# Tuning a nanobody against a Babesia ovis protein

The starting design is a nanobody modelled against a mostly helical surface of the putative phytoene synthase of Babesia ovis. The target sequence may represent just one domain.

Target: MRIIGISSDEQIALGYVTNRSKYLLERLKAVEAMFNENVHRGIHELALTFKTMIYSILSCYKLVFGSVDANLRCHMRKTVFQFLAILKQSIETAPKSQLLPKHLAEIKQEMQEISHSFETFGLSFAPLLQEVFAT

Starting nanobody: QVQLQESGGGLVQAGGSLRLSCAASGSISSFNYVGWYRQAPGKEREQVAGITGGGNTDYADSVKGRFTISRDNDTVYLQMNSLKPEDTAVYYCAAIRYNLLLRFRVSKYWGQGTQVTVSS

Backbone model:
Amino acid sequence: MRIIGISSDEQIALGYVTNRSKYLLERLKAVEAMFNENVHRGIHELALTFKTMIYSILSCYKLVFGSVDANLRCHMRKTVFQFLAILKQSIETAPKSQLLPKHLAEIKQEMQEISHSFETFGLSFAPLLQEVFAT
Amino acid sequence: QVQLQESGGGLVQAGGSLRLSCAASGSISSFNYVGWYRQAPGKEREQVAGITGGGNTDYADSVKGRFTISRDNDTVYLQMNSLKPEDTAVYYCAAIRYNLLLRFRVSKYWGQGTQVTVSS
Repeated sequence: MRIIGISSDEQIALGYVTNRSKYLLERLKAVEAMFNENVHRGIHELALTFKTMIYSILSCYKLVFGSVDANLRCHMRKTVFQFLAILKQSIETAPKSQLLPKHLAEIKQEMQEISHSFETFGLSFAPLLQEVFAT
Repeated sequence: QVQLQESGGGLVQAGGSLRLSCAASGSISSFNYVGWYRQAPGKEREQVAGITGGGNTDYADSVKGRFTISRDNDTVYLQMNSLKPEDTAVYYCAAIRYNLLLRFRVSKYWGQGTQVTVSS
């Protein structure tokens, strides 16, 4: 019986995580569709989806529970690594005509800004970006 | 296990035409991008033309106005008109799938190539 004994904060957190998982799946479906139209825009939207998803989860968790604990931080680092791997693969496999040097510079700048904004959560990934964009 | 198969290459005189085809062992429509590349002896492989799953095309400057990429559900085509000796190369098909929802990975597949020879 989940109704009795669960605080409103716990119910809010459970509902938020569930809705964010549905949101992520719909976003990734939309990103796949965007790769059918334009590879550069697909990669850009993938990066933006990562930013939005991570910020939403961390901000809500901090608001409800007052801090980002070590277990959540560890899980989020794993997610950051998986995302950076797919971003690297997307850049490496992209046709040169679809991903020009100016597009790469823009994406790199955005990812550096995202990494800086994650420093308050202990999730900065700036050193990993050199490997992502080394091609 | 995806296999791409090119066909339609051969010998043609300058000014002539050829039509290359690229088919996949599965459906070509499952790929987000299909491109044609070519490699002449002693040179690096270069991009020639490409088409997205939604039908958006791109072309190398050296072939604009002469080559046309198109697709149906099963096959991607490269119509090559006004061929020049410098178009002589092995032509390769490549296909890219962005499988983010189910596999969280990007895959790229190459065909084995088809020879195009343009005599003067």

Every structure and binding effect here is a computer prediction, not a measurement. Numbering is sequential along each chain, with no antibody scheme, and residues belong to the binder unless marked as the target's.

CDR3 lays Y98, L100, L101, F104 and V106 across a largely nonpolar patch that includes target L28, F35 and I86. N32 in CDR1 and T52, G54 and N56 in CDR2 make hydrogen bonds around target N36 and E37. Y33, D58 and framework Q47 meet the target stretch from P95 to Q98. This design is the current lead, and each mutant is built on whichever design holds that place.

## The CDR3 face and its neighbours

Y33 rests on target P95 and Q98, and F104 on target Q82, F83 and I86. What happens with Y to M at position 33 and F to V at position 104?

Result: The mutant ranks far worse, with no reliable binding pose. Losing both rings probably removes broad packing surfaces, though either swap could be responsible.

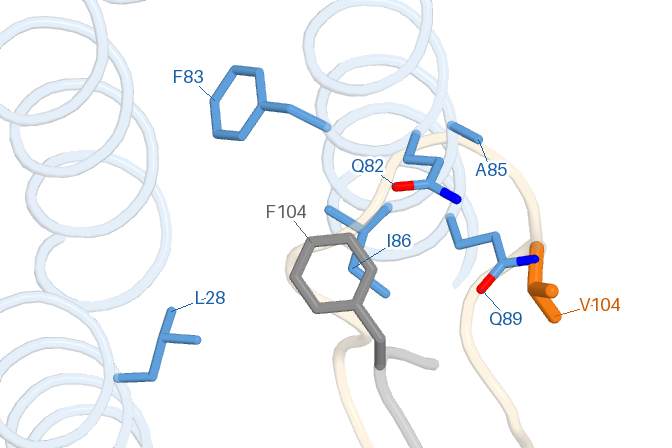
F to V at position 104, overlaid on the lead's pose, with the old side chain gray, the new one orange, and target L28, Q82, F83 and I86 among the blue residues. The close-ups each come from a single predicted structure, whose polar contacts are dashed; a bond that most other predictions lack is treated as absent in the text.

G53 grazes target N36, L101 touches target L25, L28 and E32, and V106 lies against target I86, Q89, S90 and T93. How do G to L at position 53, L to K at 101 and V to Q at 106 fare?

Result: They rank far worse, and the nanobody cannot be placed confidently. Polar groups may be costly where leucine and valine packed, or the added bulk at 53 may not fit.

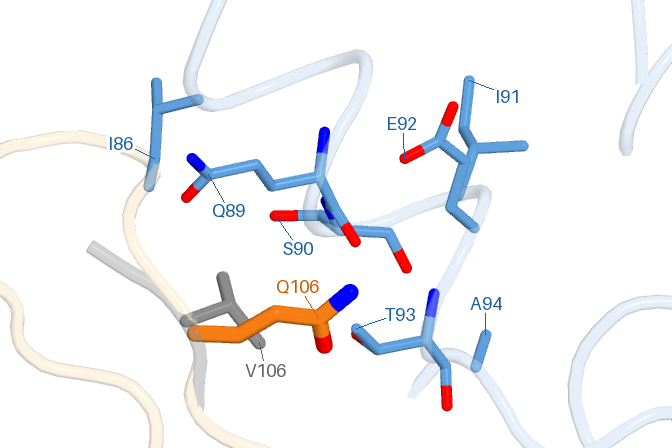
V to Q at position 106, overlaid on the lead's pose beside target I86, Q89, S90 and T93.

I96 contacts target P95, just beyond the helix under V106. What follows from I to E at position 96 and V to S at 106?

Result: This pair ranks far worse and yields no dependable pose. A charge and a small hydroxyl group are probably poor substitutes for branched hydrocarbon here.

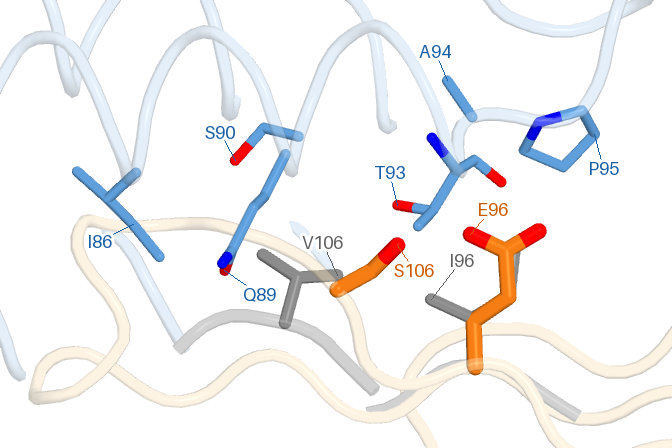
I to E at position 96 and V to S at 106, overlaid on the lead's pose near target Q89, T93 and P95.

L100 sits against target V31, E32, F35 and I86, while the V106 backbone hydrogen-bonds to target Q89. What about L to F at position 100 with V to P at 106?

Result: The mutant ranks better and becomes the current lead, carrying both swaps forward. F100 touches target F35 and I86 and newly reaches L46, while P106 lies on target Q89, S90 and T93. These positions lose their backbone bonds to target E32 and Q89, but Y98 gains a bond to the target S90 backbone. The larger ring may fill the nonpolar patch more fully, although neither swap is tested alone.

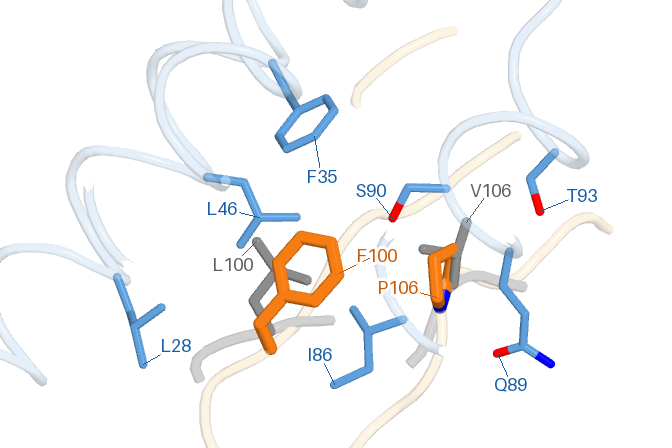
L to F at position 100 and V to P at 106, with target F35, L46, I86, Q89 and T93.

## The polar contacts and the adjoining packing

N32 leans on target F35 and hydrogen-bonds to N36, whereas R105 only brushes target Q89. Where do N to Y at position 32 and R to N at 105 leave the design?

Result: It ranks worse. Neither new residue keeps a steady contact. T52, G54 and N56 lose bonds to the target backbone, while T52 and G54 gain bonds to target E37, and Y98 to target N36. This rearranged network may not repay what is lost.

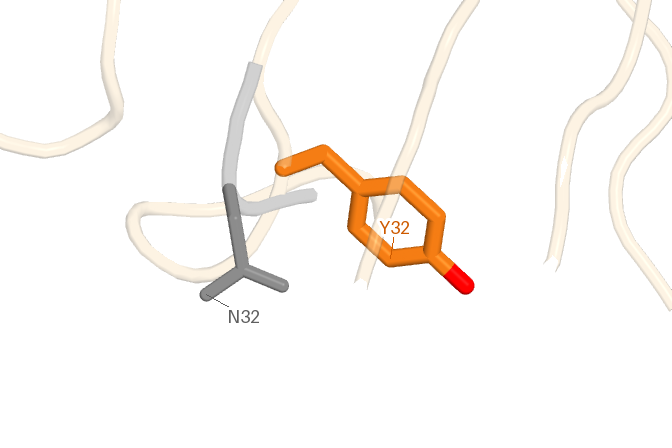
N to Y at position 32, with the lead overlaid on the mutant's pose and no target residue near enough to draw.

D58 hydrogen-bonds to target S97 and Q98. Y98 contacts target F35, V39 and S90, and N99 skims target E32. What comes of D to S at position 58, Y to F at 98 and N to H at 99?

Result: The combination ranks far worse, without a trustworthy pose. Phenylalanine lacks the hydroxyl that bonded to the target S90 backbone, and serine may be too short to replace aspartate. Either could contribute.

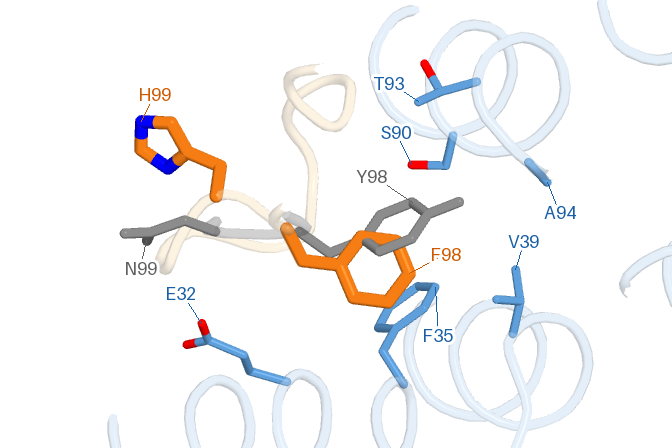
Y to F at position 98 and N to H at 99, overlaid on the lead's pose near target E32, F35, V39 and S90.

T52 and N56 hydrogen-bond to the target backbone at N36 and E37, respectively. How does CDR2 respond to T to N at position 52 and N to S at 56?

Result: The mutant ranks worse. N52 bonds to the backbone of both target residues, but S56 makes no lasting contact. Serine's shorter reach may cost more than N52 adds.

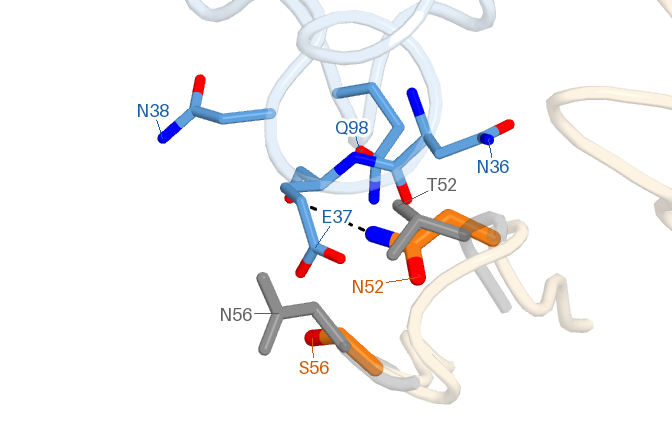
T to N at position 52 and N to S at 56, with target N36, E37, N38 and Q98.

In the current lead, Y33 touches target P95 and Q98 and bonds to S97, while P106 meets target Q89, S90 and T93. What do Y to T at position 33 and P to F at 106 do?

Result: Together they rank far worse, and no convincing pose emerges. Threonine may fall short of tyrosine's partners, and phenylalanine may crowd the target helix.

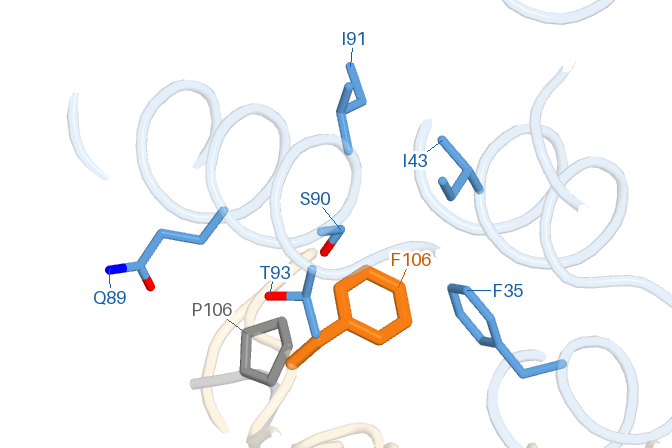
P to F at position 106, overlaid on the lead's pose near target F35, Q89, S90 and T93.

N32 bonds to target N36, and L101 now rests on target L28. What is the effect of N to L at position 32 with L to R at 101?

Result: This mutant ranks far worse, its placement uncertain. Leucine's side chain cannot hydrogen-bond, and arginine, like the earlier lysine at 101, may be ill suited to a nonpolar neighbour.

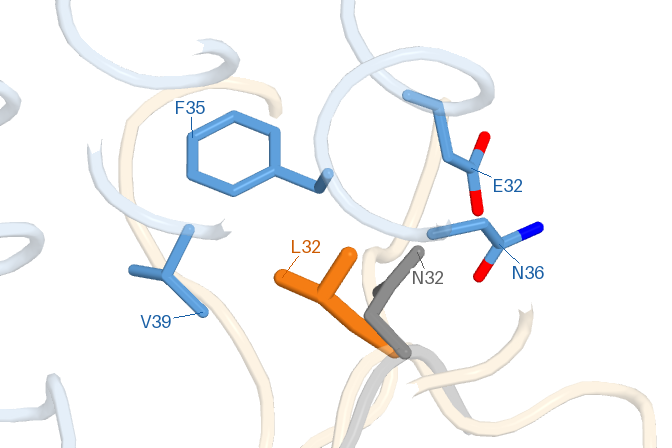
N to L at position 32, overlaid on the lead's pose beside target E32, F35, N36 and V39.

## Around target F35 and T93

F100 nestles against target F35, L46 and I86, and S107 has only marginal contact with target T93. How do F to M at position 100 and S to G at 107 compare?

Result: They rank worse than the current lead. M100 retains only target F35, and G107 has no stable partner. P106 loses target T93, although it gains a backbone bond to target Q89 and I96 picks up target A94. The flexible methionine seems to fill the patch less well than the ring, and glycine may also loosen the loop.

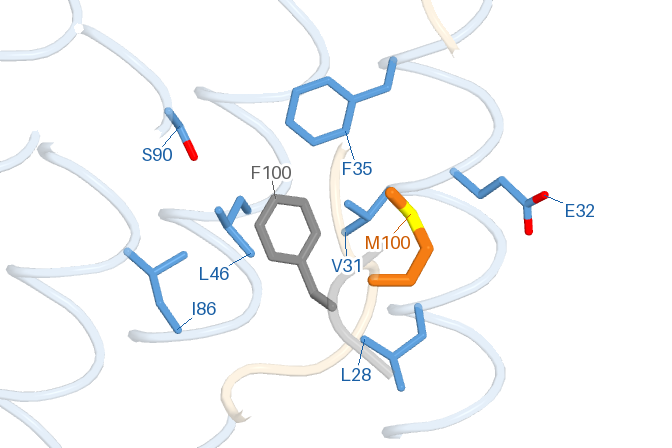
F to M at position 100, with target V31, E32, F35, L46 and I86.

With N32 against target F35 and N36, and S107 at the edge of target T93, what happens on swapping N to P at position 32 and S to K at 107?

Result: The design ranks far worse and has no reliable pose. Proline removes the side-chain amide and may distort CDR1, but lysine's share is unknown.

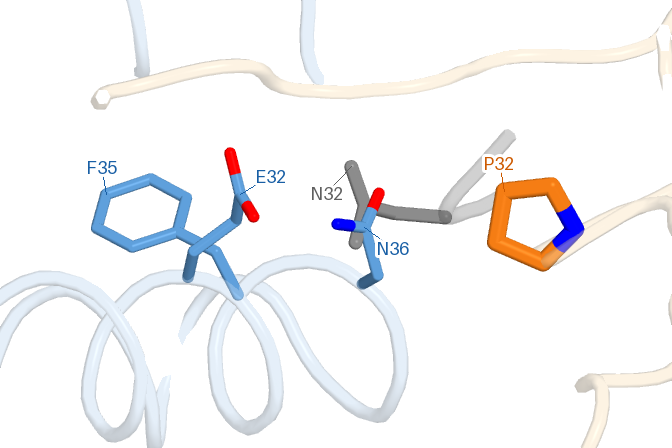
N to P at position 32, with target E32, F35 and N36.

G53 lies just within reach of target N36, and Y98 spans target F35, V39 and S90. What about G to H at position 53 with Y to L at 98?

Result: The mutant ranks far worse. The nanobody shifts, and neither new residue holds a contact. Q47 loses its bond to the target S97 backbone, D58 its packing on that serine, and P106 its contact with target T93. Losing the ring or crowding CDR2 may unsettle the wider interface.

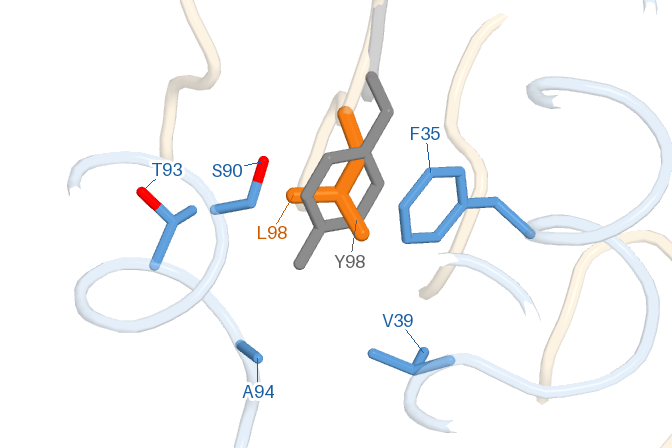
Y to L at position 98, with target F35, V39, S90, T93 and A94.

T52 bonds to the target N36 backbone and touches E37, while Y98 bonds to the target S90 backbone. How does T to I at position 52 fare alongside Y to L at 98?

Result: This pairing also ranks far worse, leaving the pose unresolved. Both swaps remove a hydroxyl. The repeated setback suggests that Y98 matters, though it never changes alone.

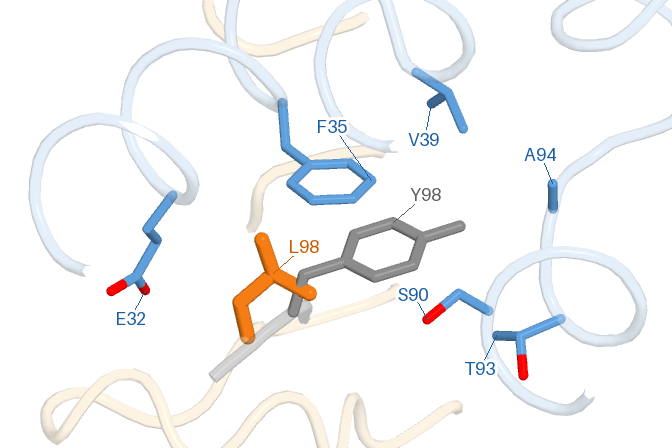
Y to L at position 98, overlaid on the lead's pose near target E32, F35, V39 and S90.

## The flanks of the interface

G53 sits lightly by target N36, and D58 bonds to target S97 and Q98. What follows from G to L at position 53 and D to T at 58?

Result: The mutant ranks far worse and cannot be positioned with confidence, even with CDR3 unchanged. Position 53 may need glycine's small size or flexibility, and threonine may not reproduce aspartate's bonds.

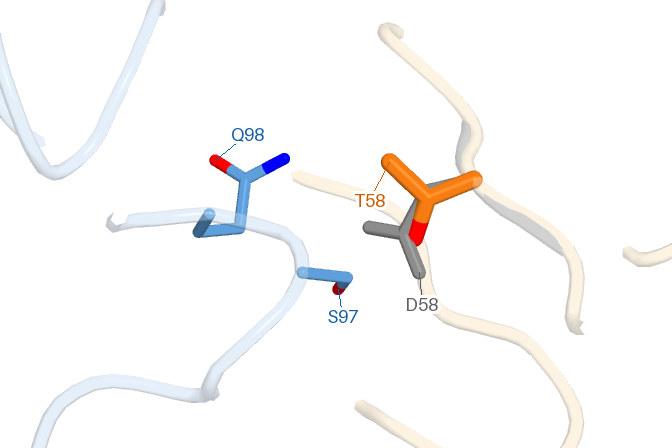
D to T at position 58, overlaid on the lead's pose beside target S97 and Q98.

F31 grazes target N36, L102 has no regular target partner, and P106 rests on target Q89, S90 and T93. What do F to G at position 31, L to K at 102 and P to V at 106 bring?

Result: The mutant ranks better and becomes the current lead. V106 touches target Q89 and T93 and, with its backbone NH restored, bonds to Q89 again. Y33 gains a backbone bond and packing with target N36, T52 trades its bond to the target N36 backbone for one to E37, and N32 loses target F35 and N36. G31 still only grazes the target and K102 makes no steady contact, so contacts do not explain any part they play. The restored bond may help, but no single swap can take the credit.

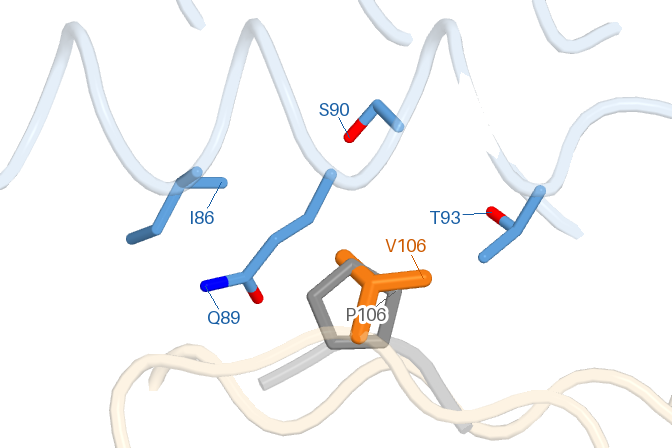
P to V at position 106, with target I86, Q89, S90 and T93.

## The whole interface

This mutant is the best design overall: QVQLQESGGGLVQAGGSLRLSCAASGSISSGNYVGWYRQAPGKEREQVAGITGGGNTDYADSVKGRFTISRDNDTVYLQMNSLKPEDTAVYYCAAIRYNFLKRFRVSKYWGQGTQVTVSS

It ranks better than the start and has a confidently predicted interface. It carries F to G at position 31, L to F at 100 and L to K at 102, with position 106 back at valine.

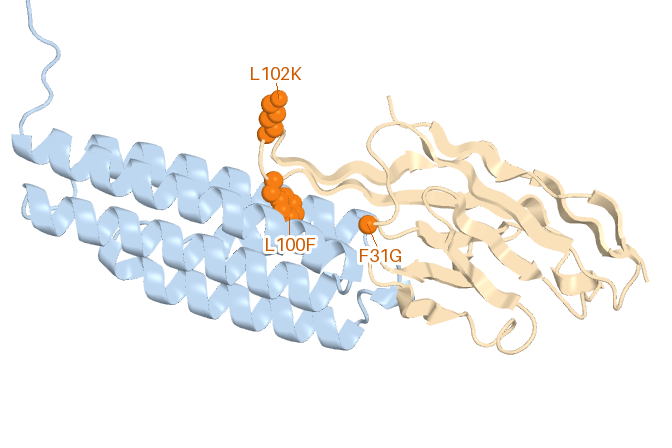
The final complex, with the target pale blue, the binder pale orange and side chains that differ from the start as orange spheres.

The predictions favor a nonpolar CDR3 face: phenylalanine at 100 reaching target F35, L46 and I86, tyrosine at 98 on target F35, leucine at 101 on target L25 and L28, F104 on target I86, and I96 on target P95. Position 106 suits a compact side chain, valine or proline, against target Q89 and T93.

Around that face, they favor Y33 bridging target N36 and P95 to Q98, glycine at 53 with its backbone bonded to target N36, and hydrogen bonds from T52 to target E37 and from Q47 and D58 to target S97.

They disfavor charge at 96 or 101, polar or bulky residues at 106, large side chains at 53, replacing N32 or D58, and losing the rings at 33, 98, 100 or 104. Because every mutant combines swaps, each of these preferences remains an inference about predicted binding.